# Substitutions in a minibinder against a Burkholderiaceae HTH gntR-type domain-containing protein

Target sequence: MESFGVSRTVLREALRTLTSKGLIESRPRVGTRVRPRDAWNLLDADVLDWYSRVAPQVDFALKLQEMREMIEPYAAGLAAASHNDVSFAALDDAHAAMVAARNVDEWVRADLEFHLSVLAACSNELLIPLGTLIERTLEAQLRLNAKRADVFNASLDEHTAVFEAIRDRNAPRARDAMAALLGVTRGRIEA

Starting binder: MSDLEEFKKEAKAFKKELKKSLLSDDDDDDDDDDDYKESRKFGLEMIDDYFKIIEAKFEKLLK

Predicted complex (target, then binder):
């Protein structure tokens, strides 16, 4: 195969990808153009990741934070009401890993798993893909937050409060504890 | 010209055409929709980043 064929094949696939994700369009007699944000498939993990790297960092972080504040407190309440042995074990493991974390890398991994496990414990399978969608961008944000804290695990007590409320099946307390945890996070983004 | 250098050349030409389209195409059609134009500008930056990712993968495969 000629070298031109390889580069053109790679370019053609890239253009198909951009088209399918809504970033570009081809119009007869007009040609190819960049589409506006309304057309982008932001419910695609690659598109969300690309957007997160291009957008001003604080602006993107605040939009991710708003989404988390709309979802995670209520999800913590659902998890308190709905968890089973399997989903609770996952949350318990994540919390234990947060307690045991000795550095930023271990902390961020455990913090990510904690929040994903809350979504998975709600007995609502539609929340699991949401966690998958934001996983990479959330992990990056959690790492930034850990580096901005005085100590990497500064929010451990707030996570423990959420965990205990879920363990105790106290939905209002779980909801309030998660909202408080996310309020600490918002303070770090805005500082 | 290596396959990577050819890809870079073609990608650059494509991005140039997108940029040209962005600057001229909608000025008269969209009276004062600055957010529409701004979002398309961000889209071009995302496309540029995507091509850089492809270039990095392409370079790895050739080594």
């Amino acid at each position: 195969m000629e070298s031109f064929g390889v580069s053109r094949t790679v370019l053609r696939e890239a253009l198909r990808t951009l088209t399918s994700k809504g970033l570009i369009e081809s119009r007869p007699r007009v040609g190819t153009r960049v589409r506006p944000r309304d057309a982008w498939n932001l419910l695609d993990a690659d598109v969300l990741d690309w957007y997160s790297r291009v957008a001003p960092q604080v602006d993107f972080a605040l939009k991710l934070q708003e989404m988390r504040e709309m979802i995670e407190p209520y999800a913590a309440g659902l998890a308190a009401a709905s968890h089973n042995d399997v989903s609770f074990a996952a949350l318990d493991d994540a919390h234990a890993a947060m307690v045991a974390a000795r550095n930023v890398d271990e902390w961020v991994r455990a913090d990510l798993e904690f929040h994903l496990s809350v979504l998975a414990a709600c007995s609502n399978e539609l929340l699991i893909p949401l966690g998958t969608l934001i996983e990479r961008t959330l992990e990056a944000q959690l790492r930034l937050n850990a580096k901005r804290a005085d100590v990497f695990n500064a929010s451990l007590d707030e996570h423990t409060a959420v965990f205990e409320a879920i363990r105790d099946r106290n939905a209002p307390r779980a909801r309030d504890a998660m909202a408080a945890l996310l309020g600490v996070t918002r303070g770090r983004i805005e500082a | 010209m290596s396959d990577l250098e050819e890809f870079k050349k073609e990608a650059k030409a494509f991005k140039k055409e997108l940029k040209k389209s962005l600057l001229s195409d909608d000025d008269d059609d969209d009276d004062d929709d600055d957010d529409y134009k701004e979002s398309r500008k961000f889209g071009l930056e995302m496309i540029d980043d995507y091509f850089k990712i492809i270039e990095a993968k392409f370079e790895k495969l050739l080594k």

All structures and outcomes here are computed predictions, not measurements.

1. Does F51L bind less well than the starting design, our first template? Prediction: no, it binds better. In the binder's second helix, F51 rests against target L11 and L18. The smaller leucine only grazes target L11 and A14, while binder I47 gains target V34, so less bulk may let the helix settle. This candidate becomes the template.

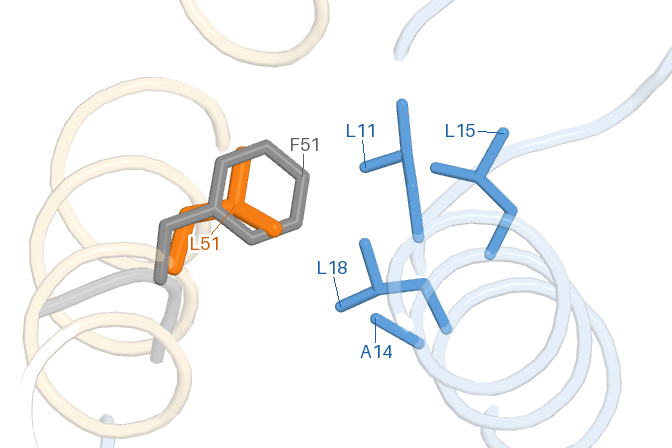
F51L is shown with the old side chain in gray, the new in orange, and target L11, A14, L15 and L18 in blue. In every panel, a dashed line is a polar contact in that particular model; the description keeps to bonds found in a majority of the models.

2. Is it true that L18I+D25T binds more poorly than the template? Prediction: yes, far more poorly. Binder L18, in the first helix, lies against target I24, T32, R33 and V34; isoleucine keeps only T32 and V34. In the binder's loop, D25T removes a salt bridge to target R33. Either substitution could be responsible.

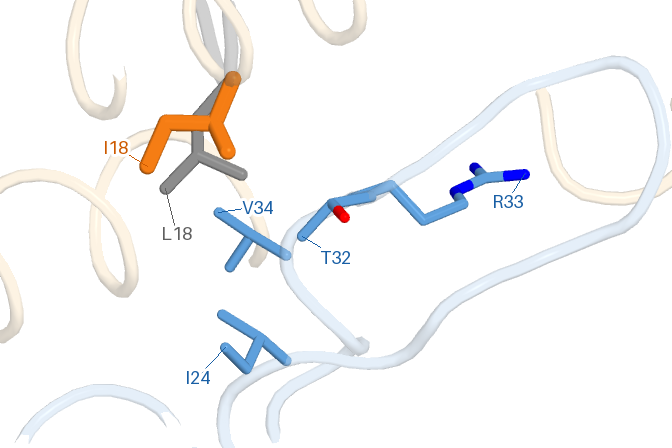
L18I is shown with target I24, T32, R33 and V34.

3. Does L18S+M46L bind more tightly than the template? Prediction: no, binding is far weaker. Serine puts a small polar group in place of a well-packed leucine, while M46L reshapes the second-helix side chain lodged among target L23, W40, W50, Y51 and V54. The candidate cannot be placed reliably on the target, so its contacts offer no explanation.

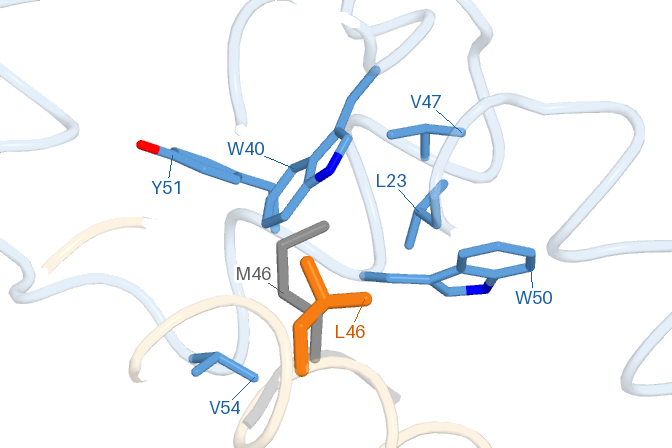
M46L is shown with target L23, W40, V47, W50, Y51 and V54.

4. Does S39E+F58M compromise binding? Prediction: yes, severely. In the second helix, E39 trades serine's hydrogen bond to the backbone of target R37 for a salt bridge with that residue. Binder M58 keeps target V10 but loses V6 and S7. The new charge pair apparently cannot offset the other changes.

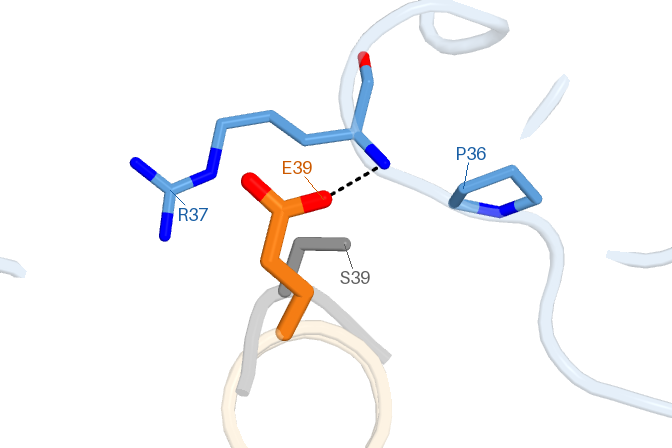
S39E is shown with target P36 and R37.

5. Does D3E+M46I bind less well than the template? Prediction: no, it binds better. Near the binder's N-terminus, the longer E3 keeps a hydrogen bond to target S3 and adds bonds to S7, including its backbone. Binder I46 touches the same five hydrophobic residues as methionine. Either extra reach or a stiffer fit may help, and both substitutions enter the template.

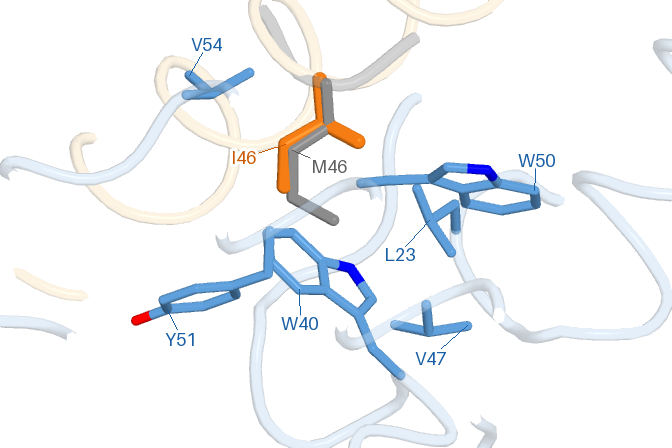
M46I is shown with target L23, W40, V47, W50, Y51 and V54.

6. Would you expect D25M+S39W to bind more poorly than the template? Prediction: it does bind more poorly. Binder M25 loses the salt bridge to target R33. Binder W39 spreads across target R37, W40 and Y51 but gives up the backbone hydrogen bond. Added surface may be a poor exchange for these polar links.

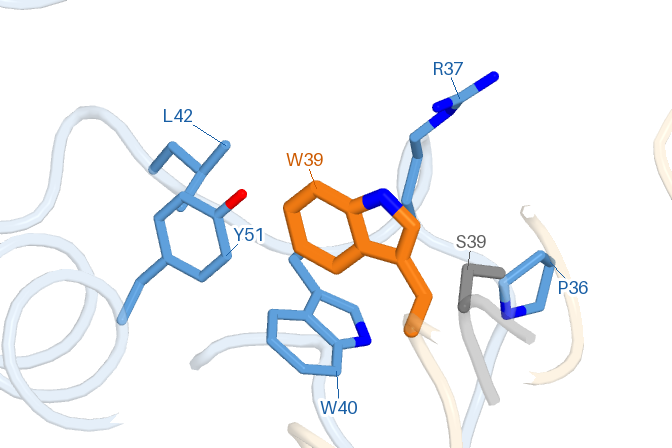
S39W is shown with target P36, R37, W40, L42 and Y51.

7. Does E45K tighten binding? Prediction: no, binding is essentially unchanged. Glutamate and lysine both lean on target V54 from the second helix, suggesting that this contact uses the side chain's carbon stem and is indifferent to its charge. The template keeps E45.

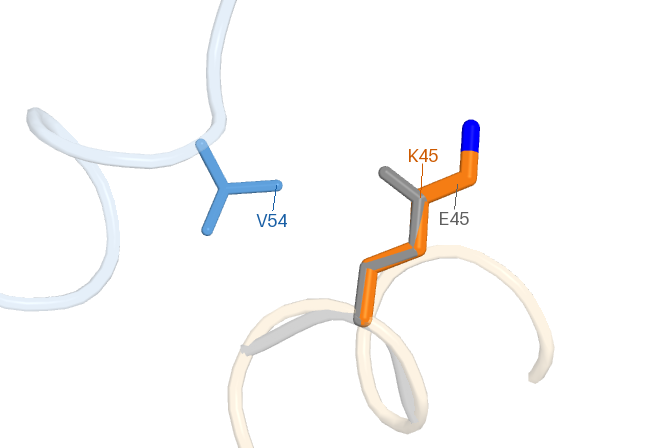
E45K is shown with target V54.

8. Does F14V+D49A compromise binding? Prediction: no, it is an improvement. In the first helix, V14 keeps target L15 but lets go of T32. In the second, D49 skims target R53 and V54, whereas alanine skims W50 and V54. Binder L44, I47 and Y50 gain target V34, L23 and T17, respectively, so trimming may seat the neighbors better. This candidate becomes the template.

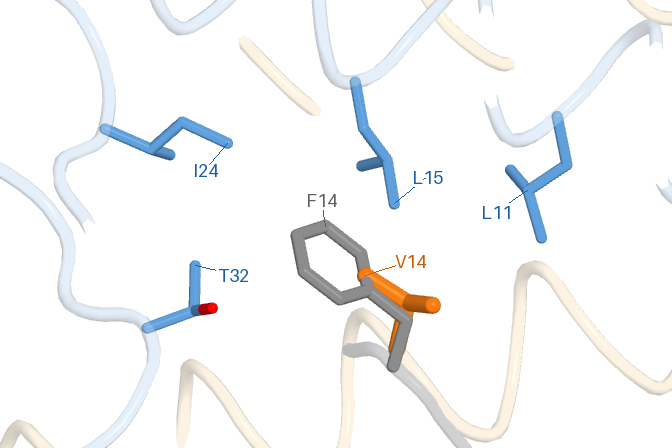
F14V is shown with target L11, L15, I24 and T32.

9. Does L18A+S39W bind more tightly than the template? Prediction: no, it binds far more weakly. Alanine scarcely reaches target T32 and V34, where leucine fitted closely. Binder W39 adds target W40 but loses the bond to the R37 backbone. Binder R40 also loses its bond to the target V34 backbone, and binder D35 its salt bridge to target R37, suggesting a wider disturbance.

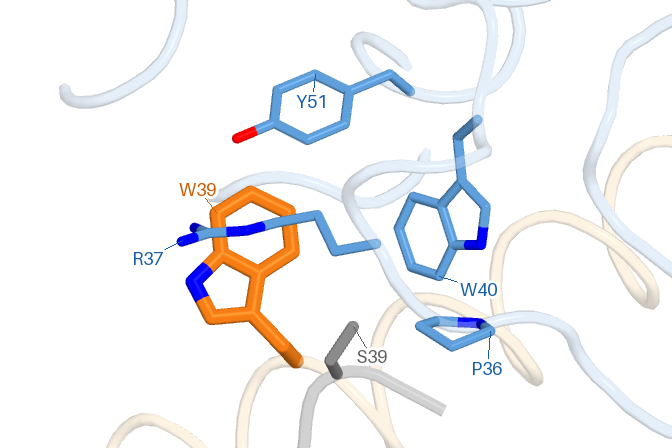
S39W is shown with target P36, R37, W40 and Y51.

10. Is it true that E10W binds more poorly than the template? Prediction: yes, binding is weaker. In the first helix, E10 only brushes target S7, R8 and L11, while tryptophan presses against R8 and L11. These fuller contacts do not explain the decline.

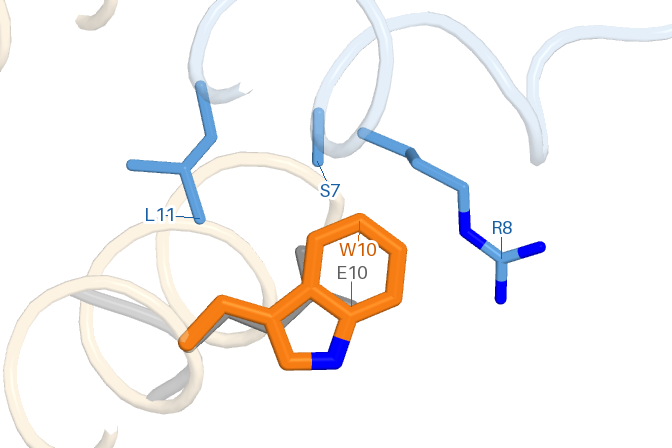
E10W is shown with target S7, R8 and L11.

11. Does E6I+I47V bind more tightly than the template? Prediction: no, about equally. In the first helix, I6 touches target S7 as glutamate did. The shorter binder V47 keeps target L18 but loses L23, I24 and V34, while binder I54 gains target A14, perhaps in compensation. Neither substitution is kept.

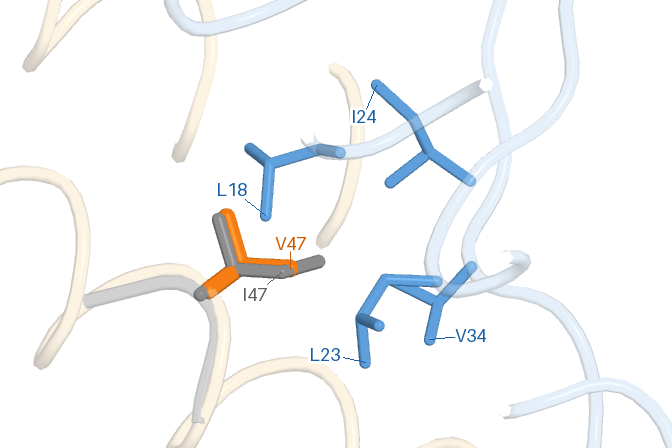
I47V is shown with target L18, L23, I24 and V34.

12. Does E10W+D25W compromise binding? Prediction: yes, greatly. Binder W10 again meets target R8 and L11. Binder D25 has no stable target contact in this template, and W25 only grazes target R33. Binder R40 loses its hydrogen bond to the target V34 backbone. The drop exceeds that of E10W alone, suggesting that the bulky loop residue adds harm.

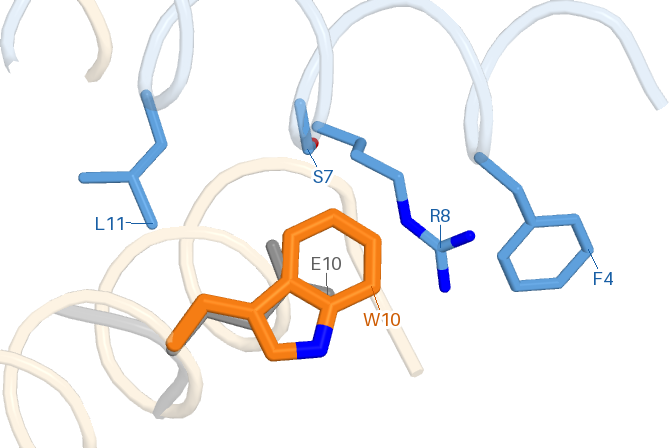
E10W is shown with target F4, S7, R8 and L11.

13. Does S39W+K52S bind less well than the template? Prediction: yes, less well. Binder W39 reaches target R37, W40, L42 and Y51, again at the expense of the backbone hydrogen bond. Position 52, in the same helix, makes no lasting target contact as lysine or serine, so S39W is the likelier cause, though it is not isolated.

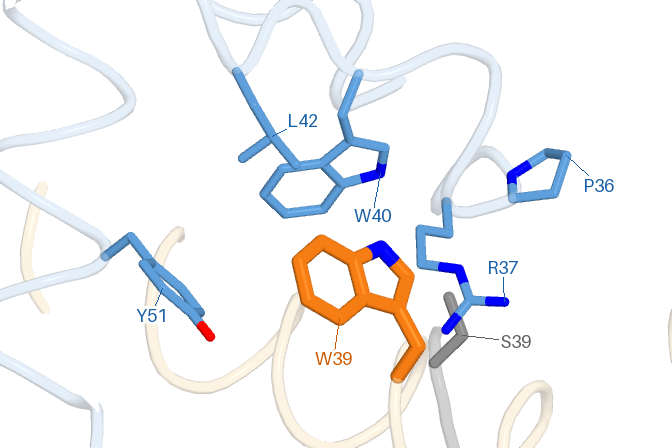
S39W is shown with target P36, R37, W40, L42 and Y51.

14. Would you expect S21N+I47V to bind more poorly than the template? Prediction: binding is comparable. In the first helix, N21 keeps serine's contact with target R33 and adds hydrogen bonds to the backbone of V30 and T32. Binder V47 again retains only target L18. Gains and losses may cancel, and the template stays.

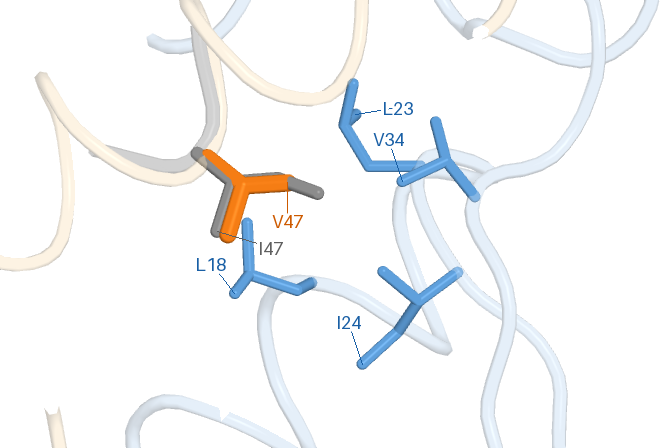
I47V is shown with target L18, L23, I24 and V34.

15. Does D25E+F42W tighten binding? Prediction: no, it weakens it. Binder E25 forms a salt bridge to target R33 that the template lacks. In the second helix, W42 keeps target V54 and A55 but exchanges W40 and Y51 for P56. Losing those aromatic partners may outweigh the added charge pair.

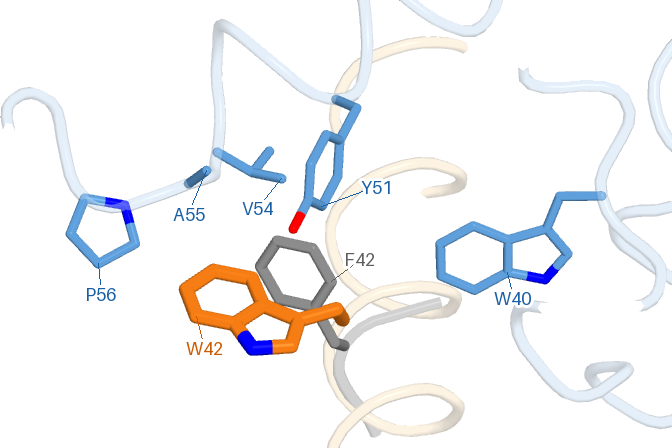
F42W is shown with target W40, Y51, V54, A55 and P56.

16. Does E3R+L18M compromise binding? Prediction: no, it matches the template, which stays. Binder R3 bonds to target S7 through its own backbone, replacing glutamate's bonds. Binder M18 keeps target T32 and V34 but loses I24 and R33. Isoleucine does the same in candidate 2, so those lost contacts alone seem not to explain that decline.

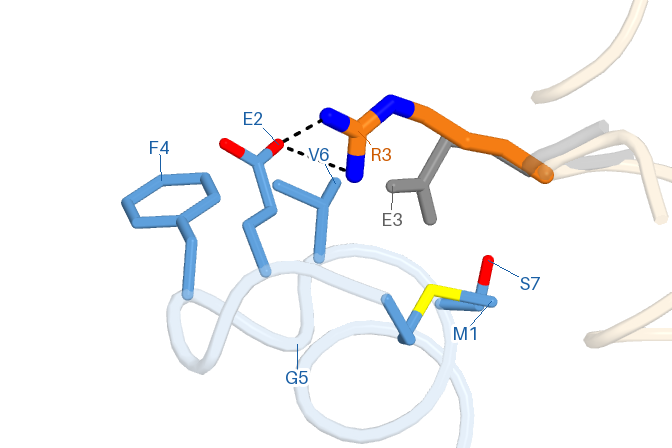
E3R is shown with target M1, E2, F4, G5, V6 and S7.

17. Does E10Y+F58M bind less well than the template? Prediction: no, about as well. Binder Y10 makes fuller contact than glutamate with target S7, R8 and L11, while binder M58 loses target V6 and only skims S7 and V10. The effects may offset each other, or both may be small. Neither substitution is kept.

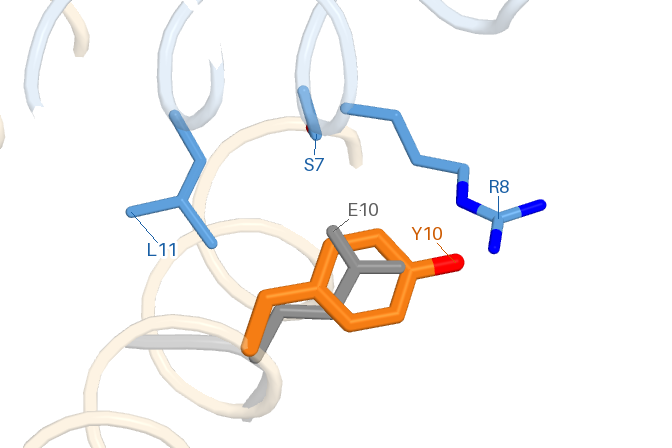
E10Y is shown with target S7, R8 and L11.

The best design overall is candidate 8, which carries D3E+F14V+M46I+D49A+F51L and is predicted to bind far better than the start, with a confidently modelled interface.

Final binder: MSELEEFKKEAKAVKKELKKSLLSDDDDDDDDDDDYKESRKFGLEIIDAYLKIIEAKFEKLLK

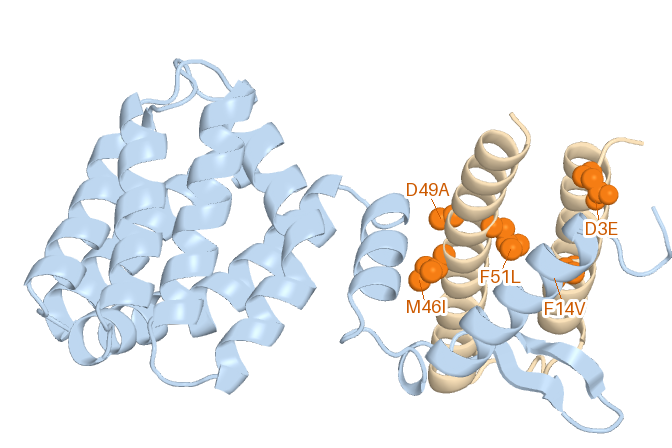
The final complex is shown with the target in pale blue, the binder in pale orange and the substituted side chains as orange spheres.

The predictions favor a hydrophobic face on the binder's second helix: F42 and I46 against the target cluster around W40, Y51 and V54, I47 against target L18 and L23, and Y50 against target A14, T17 and W50. On the first helix, they favor leucine at position 18 against the target strand from T32 to V34, with methionine apparently tolerated. Polar anchors complete the interface: binder S39 and R40 bond to the target backbone at R37 and V34, binder D35 pairs with target R37, and binder E3 bonds to target S7.

The predictions also favor less bulk at binder position 51, and at 14 and 49 taken together. They disfavor tryptophan at 10. Candidates with tryptophan at 25, 39 or 42, glutamate at 39, or alanine, serine or isoleucine at 18 also fare worse, although each carries a second substitution. Preserving the backbone hydrogen bonds and hydrophobic fit appears to matter more than adding bulk or salt bridges.